# Side-chain substitutions in a minibinder against a Campylobacterales periplasmic protein

How can a small protein hold a surface where hydrophobic side chains lie among lysines, glutamates and exposed backbone? Burying nonpolar atoms is favorable, but polar groups that lose water need new partners. A site on a periplasmic protein from Campylobacterales poses this problem for a 63-residue minibinder. All structures and binding effects here are computed, not measured.

Target sequence: MSNNITFSKKIIMLSLLLLSPLFAIQEANIKSEMENKINYITTILQNKNLSSTEKKGQISPTTDSIFDYTTMSKISLGKKWKQLTVEERENFSQKFKTKLKNSYFEKLELYTNEKVLVKELKKLKATRIQLYTEIVAAEENYEIIYKFYKVKASNDWLIYDIDITGVSIIQTYRKQFSEFLATKSFNELLNSL

Starting binder: MKKIVYFKDGKVYIIDEDGVVREISYNDASTEETKQGFRENAKKHPGFAKVVELLARDVFGIQ

Structure prediction before any mutation:
Amino acid sequence: MSNNITFSKKIIMLSLLLLSPLFAIQEANIKSEMENKINYITTILQNKNLSSTEKKGQISPTTDSIFDYTTMSKISLGKKWKQLTVEERENFSQKFKTKLKNSYFEKLELYTNEKVLVKELKKLKATRIQLYTEIVAAEENYEIIYKFYKVKASNDWLIYDIDITGVSIIQTYRKQFSEFLATKSFNELLNSL
Amino acid sequence: MKKIVYFKDGKVYIIDEDGVVREISYNDASTEETKQGFRENAKKHPGFAKVVELLARDVFGIQ
Repeated sequence: MSNNITFSKKIIMLSLLLLSPLFAIQEANIKSEMENKINYITTILQNKNLSSTEKKGQISPTTDSIFDYTTMSKISLGKKWKQLTVEERENFSQKFKTKLKNSYFEKLELYTNEKVLVKELKKLKATRIQLYTEIVAAEENYEIIYKFYKVKASNDWLIYDIDITGVSIIQTYRKQFSEFLATKSFNELLNSL
Repeated sequence: MKKIVYFKDGKVYIIDEDGVVREISYNDASTEETKQGFRENAKKHPGFAKVVELLARDVFGIQ
């Protein structure tokens, strides 16, 4: 009978040494990742050989990788979200995702050749970061702020809202849905999307 | 005298009848105040007004 009871304390010590860098690396990557994705998107938008539908198809995987549409749906419904069944949440999230993607792509089609400057990060709290960007146009510059949150139990950061020239998109939907639901049903809201 | 409602840095600002500027959250703004904020934002950014107008259509056309 063999007794293998020897354990190395060195393995435990090495595990602990690997924990410290995780937070800095993820935060530091937000700006460069967004620069790369924005440059890819603007390249696709400028490609004269692509139809509108083809451009949307090539851009969608990129935007889907950085937007948390379920969290956007949750925020947009506020208190109502907790009253919904799993099926109702899934149905709303899919319709709202489609609405947001169609809305976003329609605005992207207005792009011609404007330069997009990725500027600074502003950390509001441990789990909330804003990335400031600027669209340089002929007459004036326009500010776009991407709002990131840290995914729970993860090092991933995802976008939950966008400010365009001071207008918060998801917070504005939240207000509109709250007023809609004060007099109309959730099913009426779902069908109006 | 009507209030002036505008957006800055993701917040809603109101200049009231007394000329006092105060900040409110989006949740505290009425729908009509929010619509005024979109109109003021489009005036402040005439080269971006089409984007702002399409956003207002998308949000307020739900009713």

Each candidate is compared with the template, the best design so far. Substitutions are always in the binder.

## P46->R and L55->I

What follows from P46->R in a loop and L55->I in helix 2?

Prediction: The complex is strongly destabilized. L55 rests against target K107 and I169, while P46 only grazes target E140. The candidate cannot be placed reliably; isoleucine's branching or the loss of proline's rigidity could be responsible.

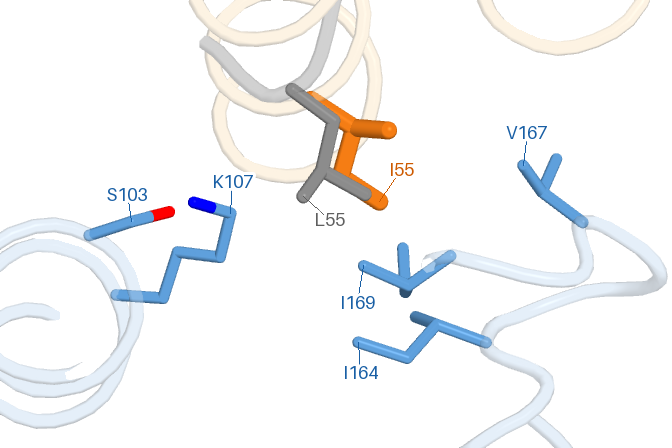
L55->I, with the old side chain gray, the new one orange, and target residues including K107 and I169 blue. The close-ups each come from a single predicted structure, whose polar contacts are dashed; the discussion ignores those that don't recur across predictions.

## L55->E and D58->Q

How does helix 2 respond to L55->E with D58->Q?

Prediction: The pair greatly destabilizes the complex, leaving its geometry uncertain. Glutamate puts charge at a packing position, and glutamine cannot reproduce D58's salt bridge to target K107. Either could be costly.

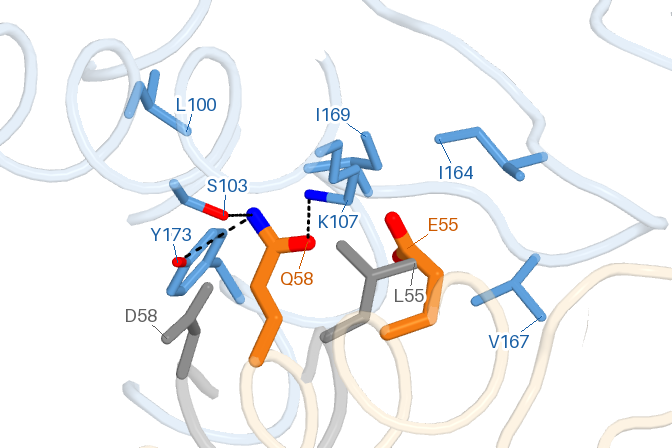
L55->E and D58->Q near target S103, K107 and I169.

## L55->S

What does L55->S do alone?

Prediction: It strongly destabilizes the complex. No dependable bound structure emerges, but serine is probably too small and polar to replace leucine against target I169 and the hydrocarbon stem of K107.

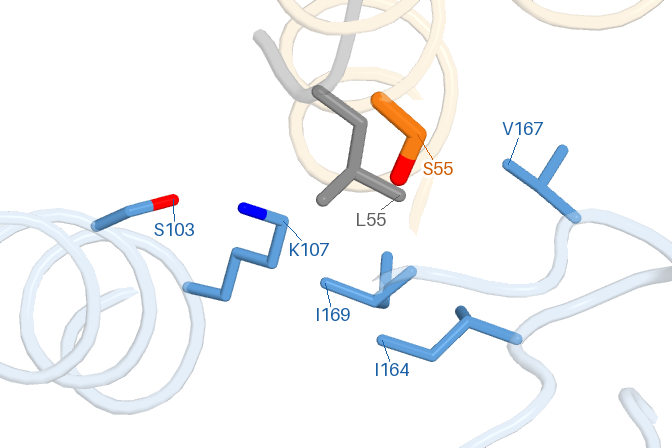
L55->S beside target K107, I164 and I169.

## N27->M

How does the loop substitution N27->M fare?

Prediction: The complex is destabilized. N27 only brushes target Q171, R174 and K175, and methionine's placement is uncertain, so the contacts do not explain the loss.

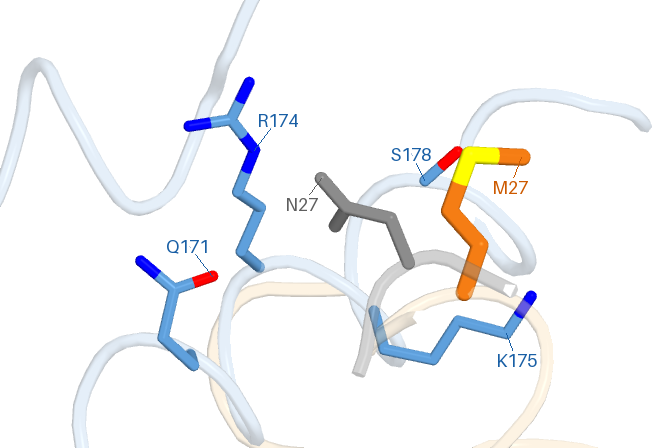
N27->M, overlaid on the template's pose, near target Q171, R174 and K175.

## K44->Y and F48->R

What happens when K44->Y in helix 1 accompanies F48->R in the following loop?

Prediction: Together they destabilize the complex, and its arrangement is unresolved. K44 hardly reaches target E140, whereas F48 nestles against target I135, Y142, I164 and T165. Arginine plausibly suits that largely nonpolar patch poorly, though its effect is not isolated.

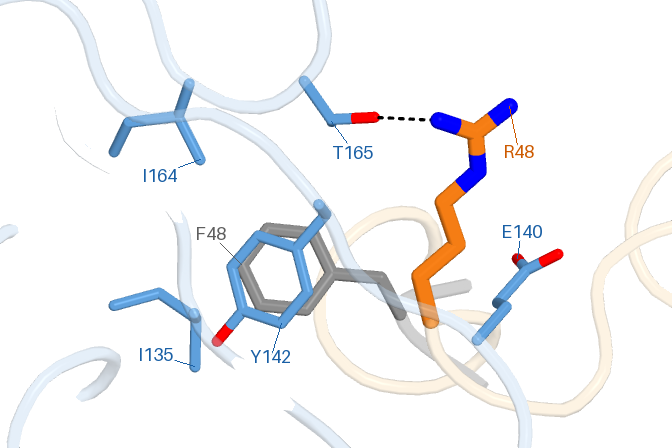
F48->R with target I135, Y142 and I164.

## K44->H and L54->F

What comes of K44->H in helix 1 plus L54->F in helix 2?

Prediction: Strong destabilization follows, with no trustworthy placement. L54 lies against target E106, where a rigid ring may fit badly. K44 makes little contact, but its replacement could also contribute.

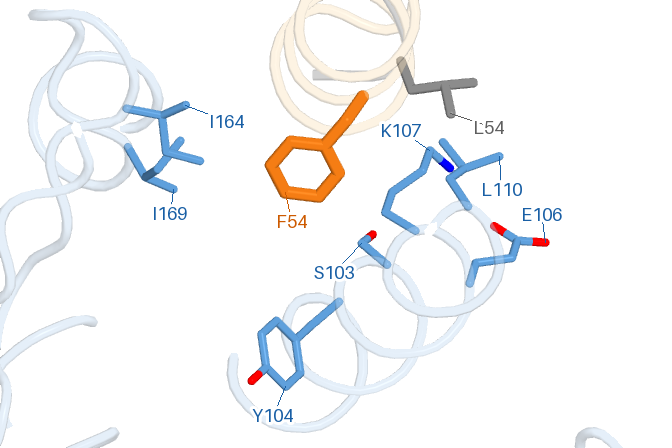
L54->F near target E106, K107 and L110.

## I24->L and G47->N

How do I24->L in strand 3 and G47->N in a loop affect binding?

Prediction: They greatly destabilize the complex, leaving the new contacts unknown. I24 has no persistent target contact, while G47's backbone hydrogen-bonds to target Y142. That bond may need glycine's conformational freedom, or L24 may disturb the binder's fold.

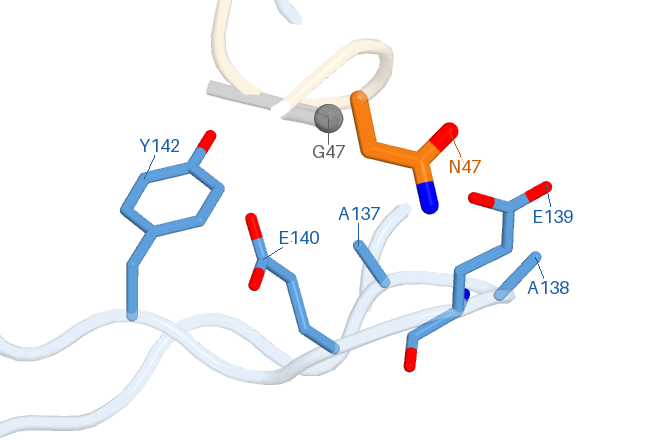
G47->N beside target E140 and Y142.

## T31->V and V59->I

What results from T31->V in helix 1 and V59->I in helix 2?

Prediction: The complex is strongly stabilized, and this candidate becomes the template. Position 31 trades a hydrogen bond to target E179 for packing against K175 and E179. I59 keeps valine's target partners, T172, Y173 and Q176, perhaps filling the space better. Elsewhere, binder I62 gains a backbone hydrogen bond to target Q176, while binder Y26 loses one to target S168. Neither substitution can be credited alone.

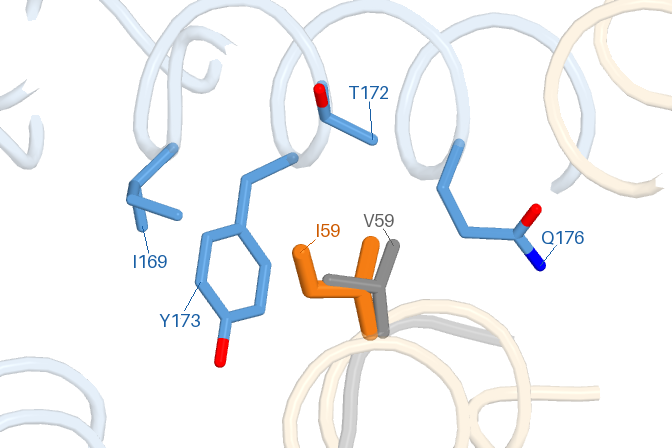
V59->I among target T172, Y173 and Q176.

## N27->E

What does adding a loop charge through N27->E do?

Prediction: Stability is essentially unchanged, so the template keeps N27. Both side chains merely skim target Q171 and K175, and no salt bridge appears.

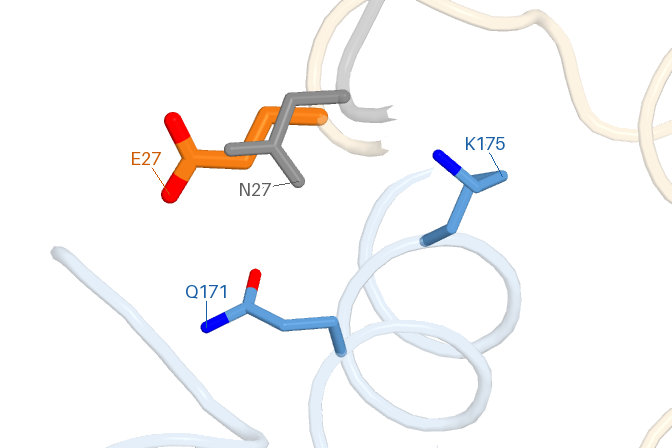
N27->E near target Q171 and K175.

## T34->L

How does T34->L in helix 1 fare?

Prediction: It stabilizes the complex and is carried forward. Both residues lean on target K175, but leucine may cover the lysine's hydrocarbon stem better. Hydrogen bonds also shift: binder G10 and Y26 gain them to the backbone of target G166 and S168, respectively, while Y26 loses those to target T172 and K175.

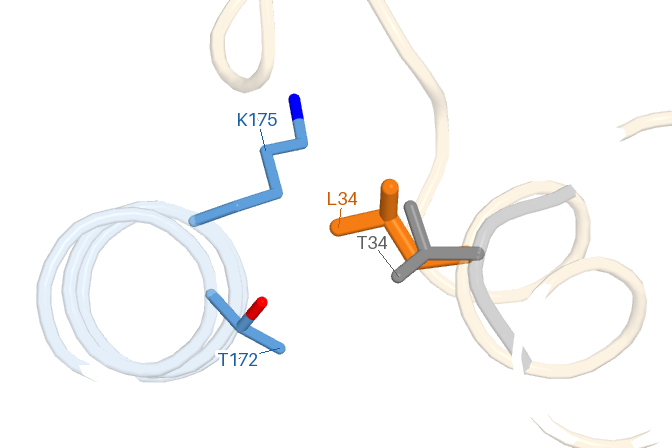
T34->L beside target T172 and K175.

## H45->L

What is the effect of H45->L, in the loop after helix 1?

Prediction: The complex is greatly destabilized. Histidine hydrogen-bonds to target E140 and packs against E140, Y142 and T165. Leucine retains only T165, suggesting that this spot favors a flat ring able to donate a hydrogen bond.

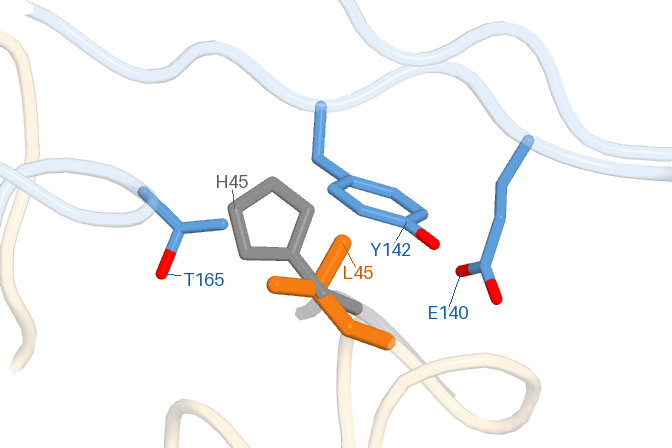
H45->L with target E140, Y142 and T165.

## V31->D

How does helix 1 respond to V31->D?

Prediction: This substitution destabilizes the complex. Valine touches target K175, Q176 and E179, while aspartate keeps only the similarly charged E179. Repulsion and lost packing probably both contribute.

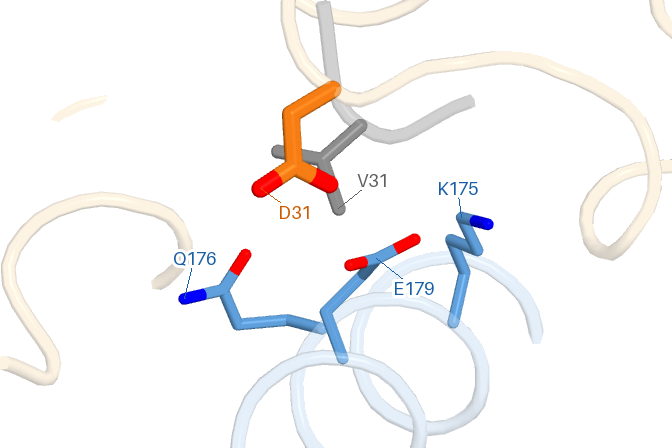
V31->D near target K175, Q176 and E179.

## L54->K

What follows from L54->K in helix 2?

Prediction: The complex is about as stable as before, and L54 stays. Lysine preserves packing against target E106 and K107, reaches L110 and forms a salt bridge with E106. However, binder R57 loses its own bridge to E106, and binder K50 loses contact with L110, so the changes may cancel.

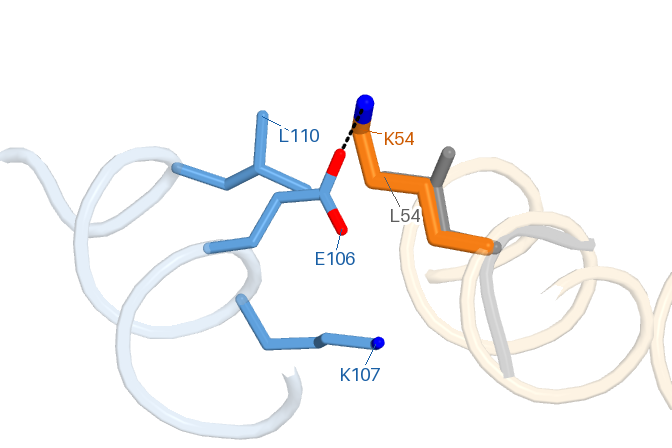
L54->K beside target E106, K107 and L110.

## L34->E

What happens with L34->E in helix 1?

Prediction: It strongly destabilizes the complex. Glutamate might seem a natural partner for target K175, but no reliable binding arrangement emerges. Since threonine and leucine both pack there, covering the lysine appears more useful than offering an opposite charge.

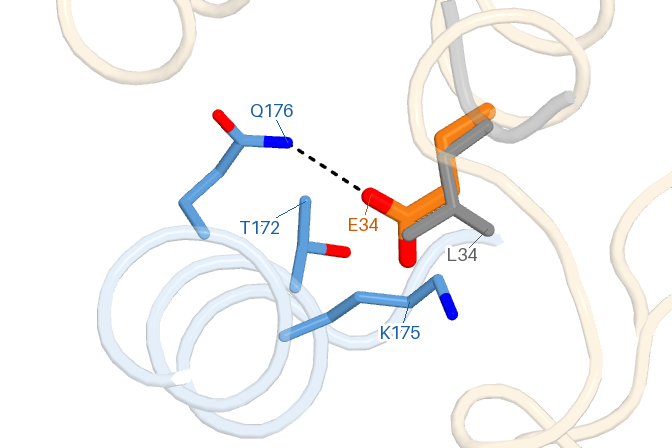
L34->E near target T172, K175 and Q176.

## F7->Y and H45->E

How do F7->Y in strand 1 and the loop substitution H45->E combine?

Prediction: They greatly destabilize the complex. Y7 keeps target V167 and adds G166. E45 still meets target Y142 and T165 but loses the hydrogen bond to E140. That loss echoes H45->L and is the likelier cause, although tyrosine is not tested separately.

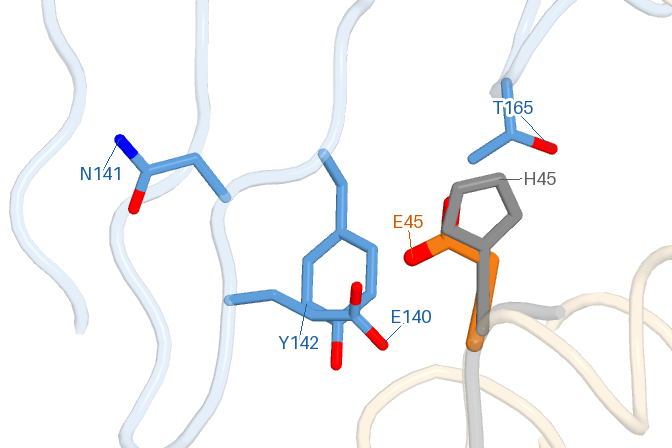
H45->E with target E140, Y142 and T165.

## F38->K and K44->Y

What do F38->K and K44->Y do together in helix 1?

Prediction: The complex is strongly destabilized and cannot be modelled with confidence. F38 covers target V167 and T172, where burying lysine's charge could be expensive. K44 scarcely meets target E140, but its replacement may share the blame.

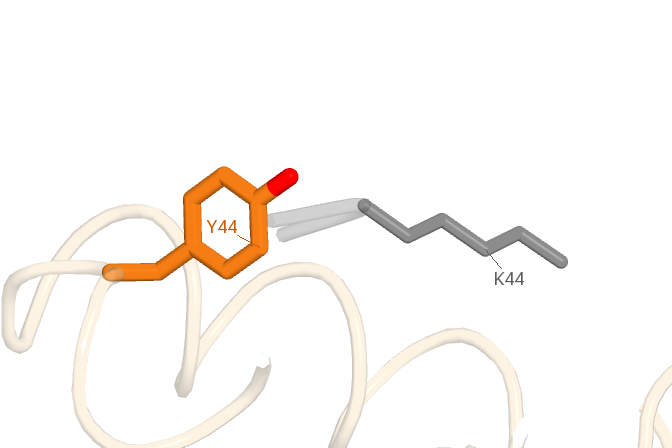
K44->Y, overlaid on the template's pose, with no target residue close enough to draw.

## The resulting design

The best design carries T31->V, T34->L and V59->I, which together are predicted to stabilize the complex greatly relative to the start.

Final binder: MKKIVYFKDGKVYIIDEDGVVREISYNDASVEELKQGFRENAKKHPGFAKVVELLARDIFGIQ

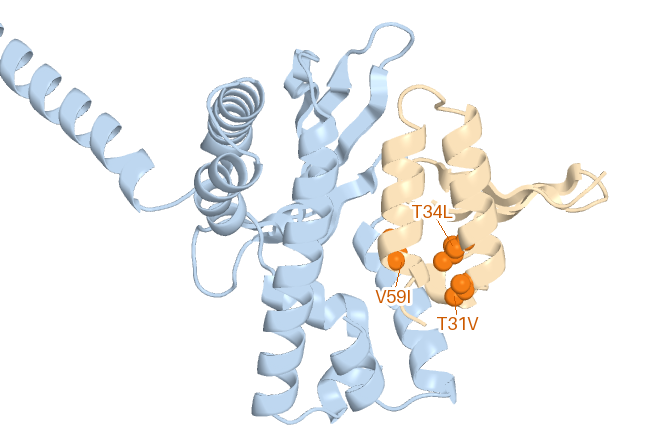
The whole complex, with the target pale blue, the binder pale orange and side chains that differ from the start as orange spheres.

## What this target wants

The predictions favor nonpolar packing, even beside charged target residues: binder L34 against K175, and binder L55 against K107, I164 and I169. V31 and I59, favored as a pair, extend that packing along the target helix spanning T172 to E179. Aromatic F38 and F48 in the binder also appear worth keeping, as do G47 and D58, though their evidence comes from paired substitutions.

Among polar contacts, the predictions favor histidine at binder position 45, hydrogen-bonded to target E140. They tolerate glutamate at 27 and lysine at 54 without gain. They argue against acidic side chains at 31 or 34, serine at 55, leucine at 45 and methionine at 27.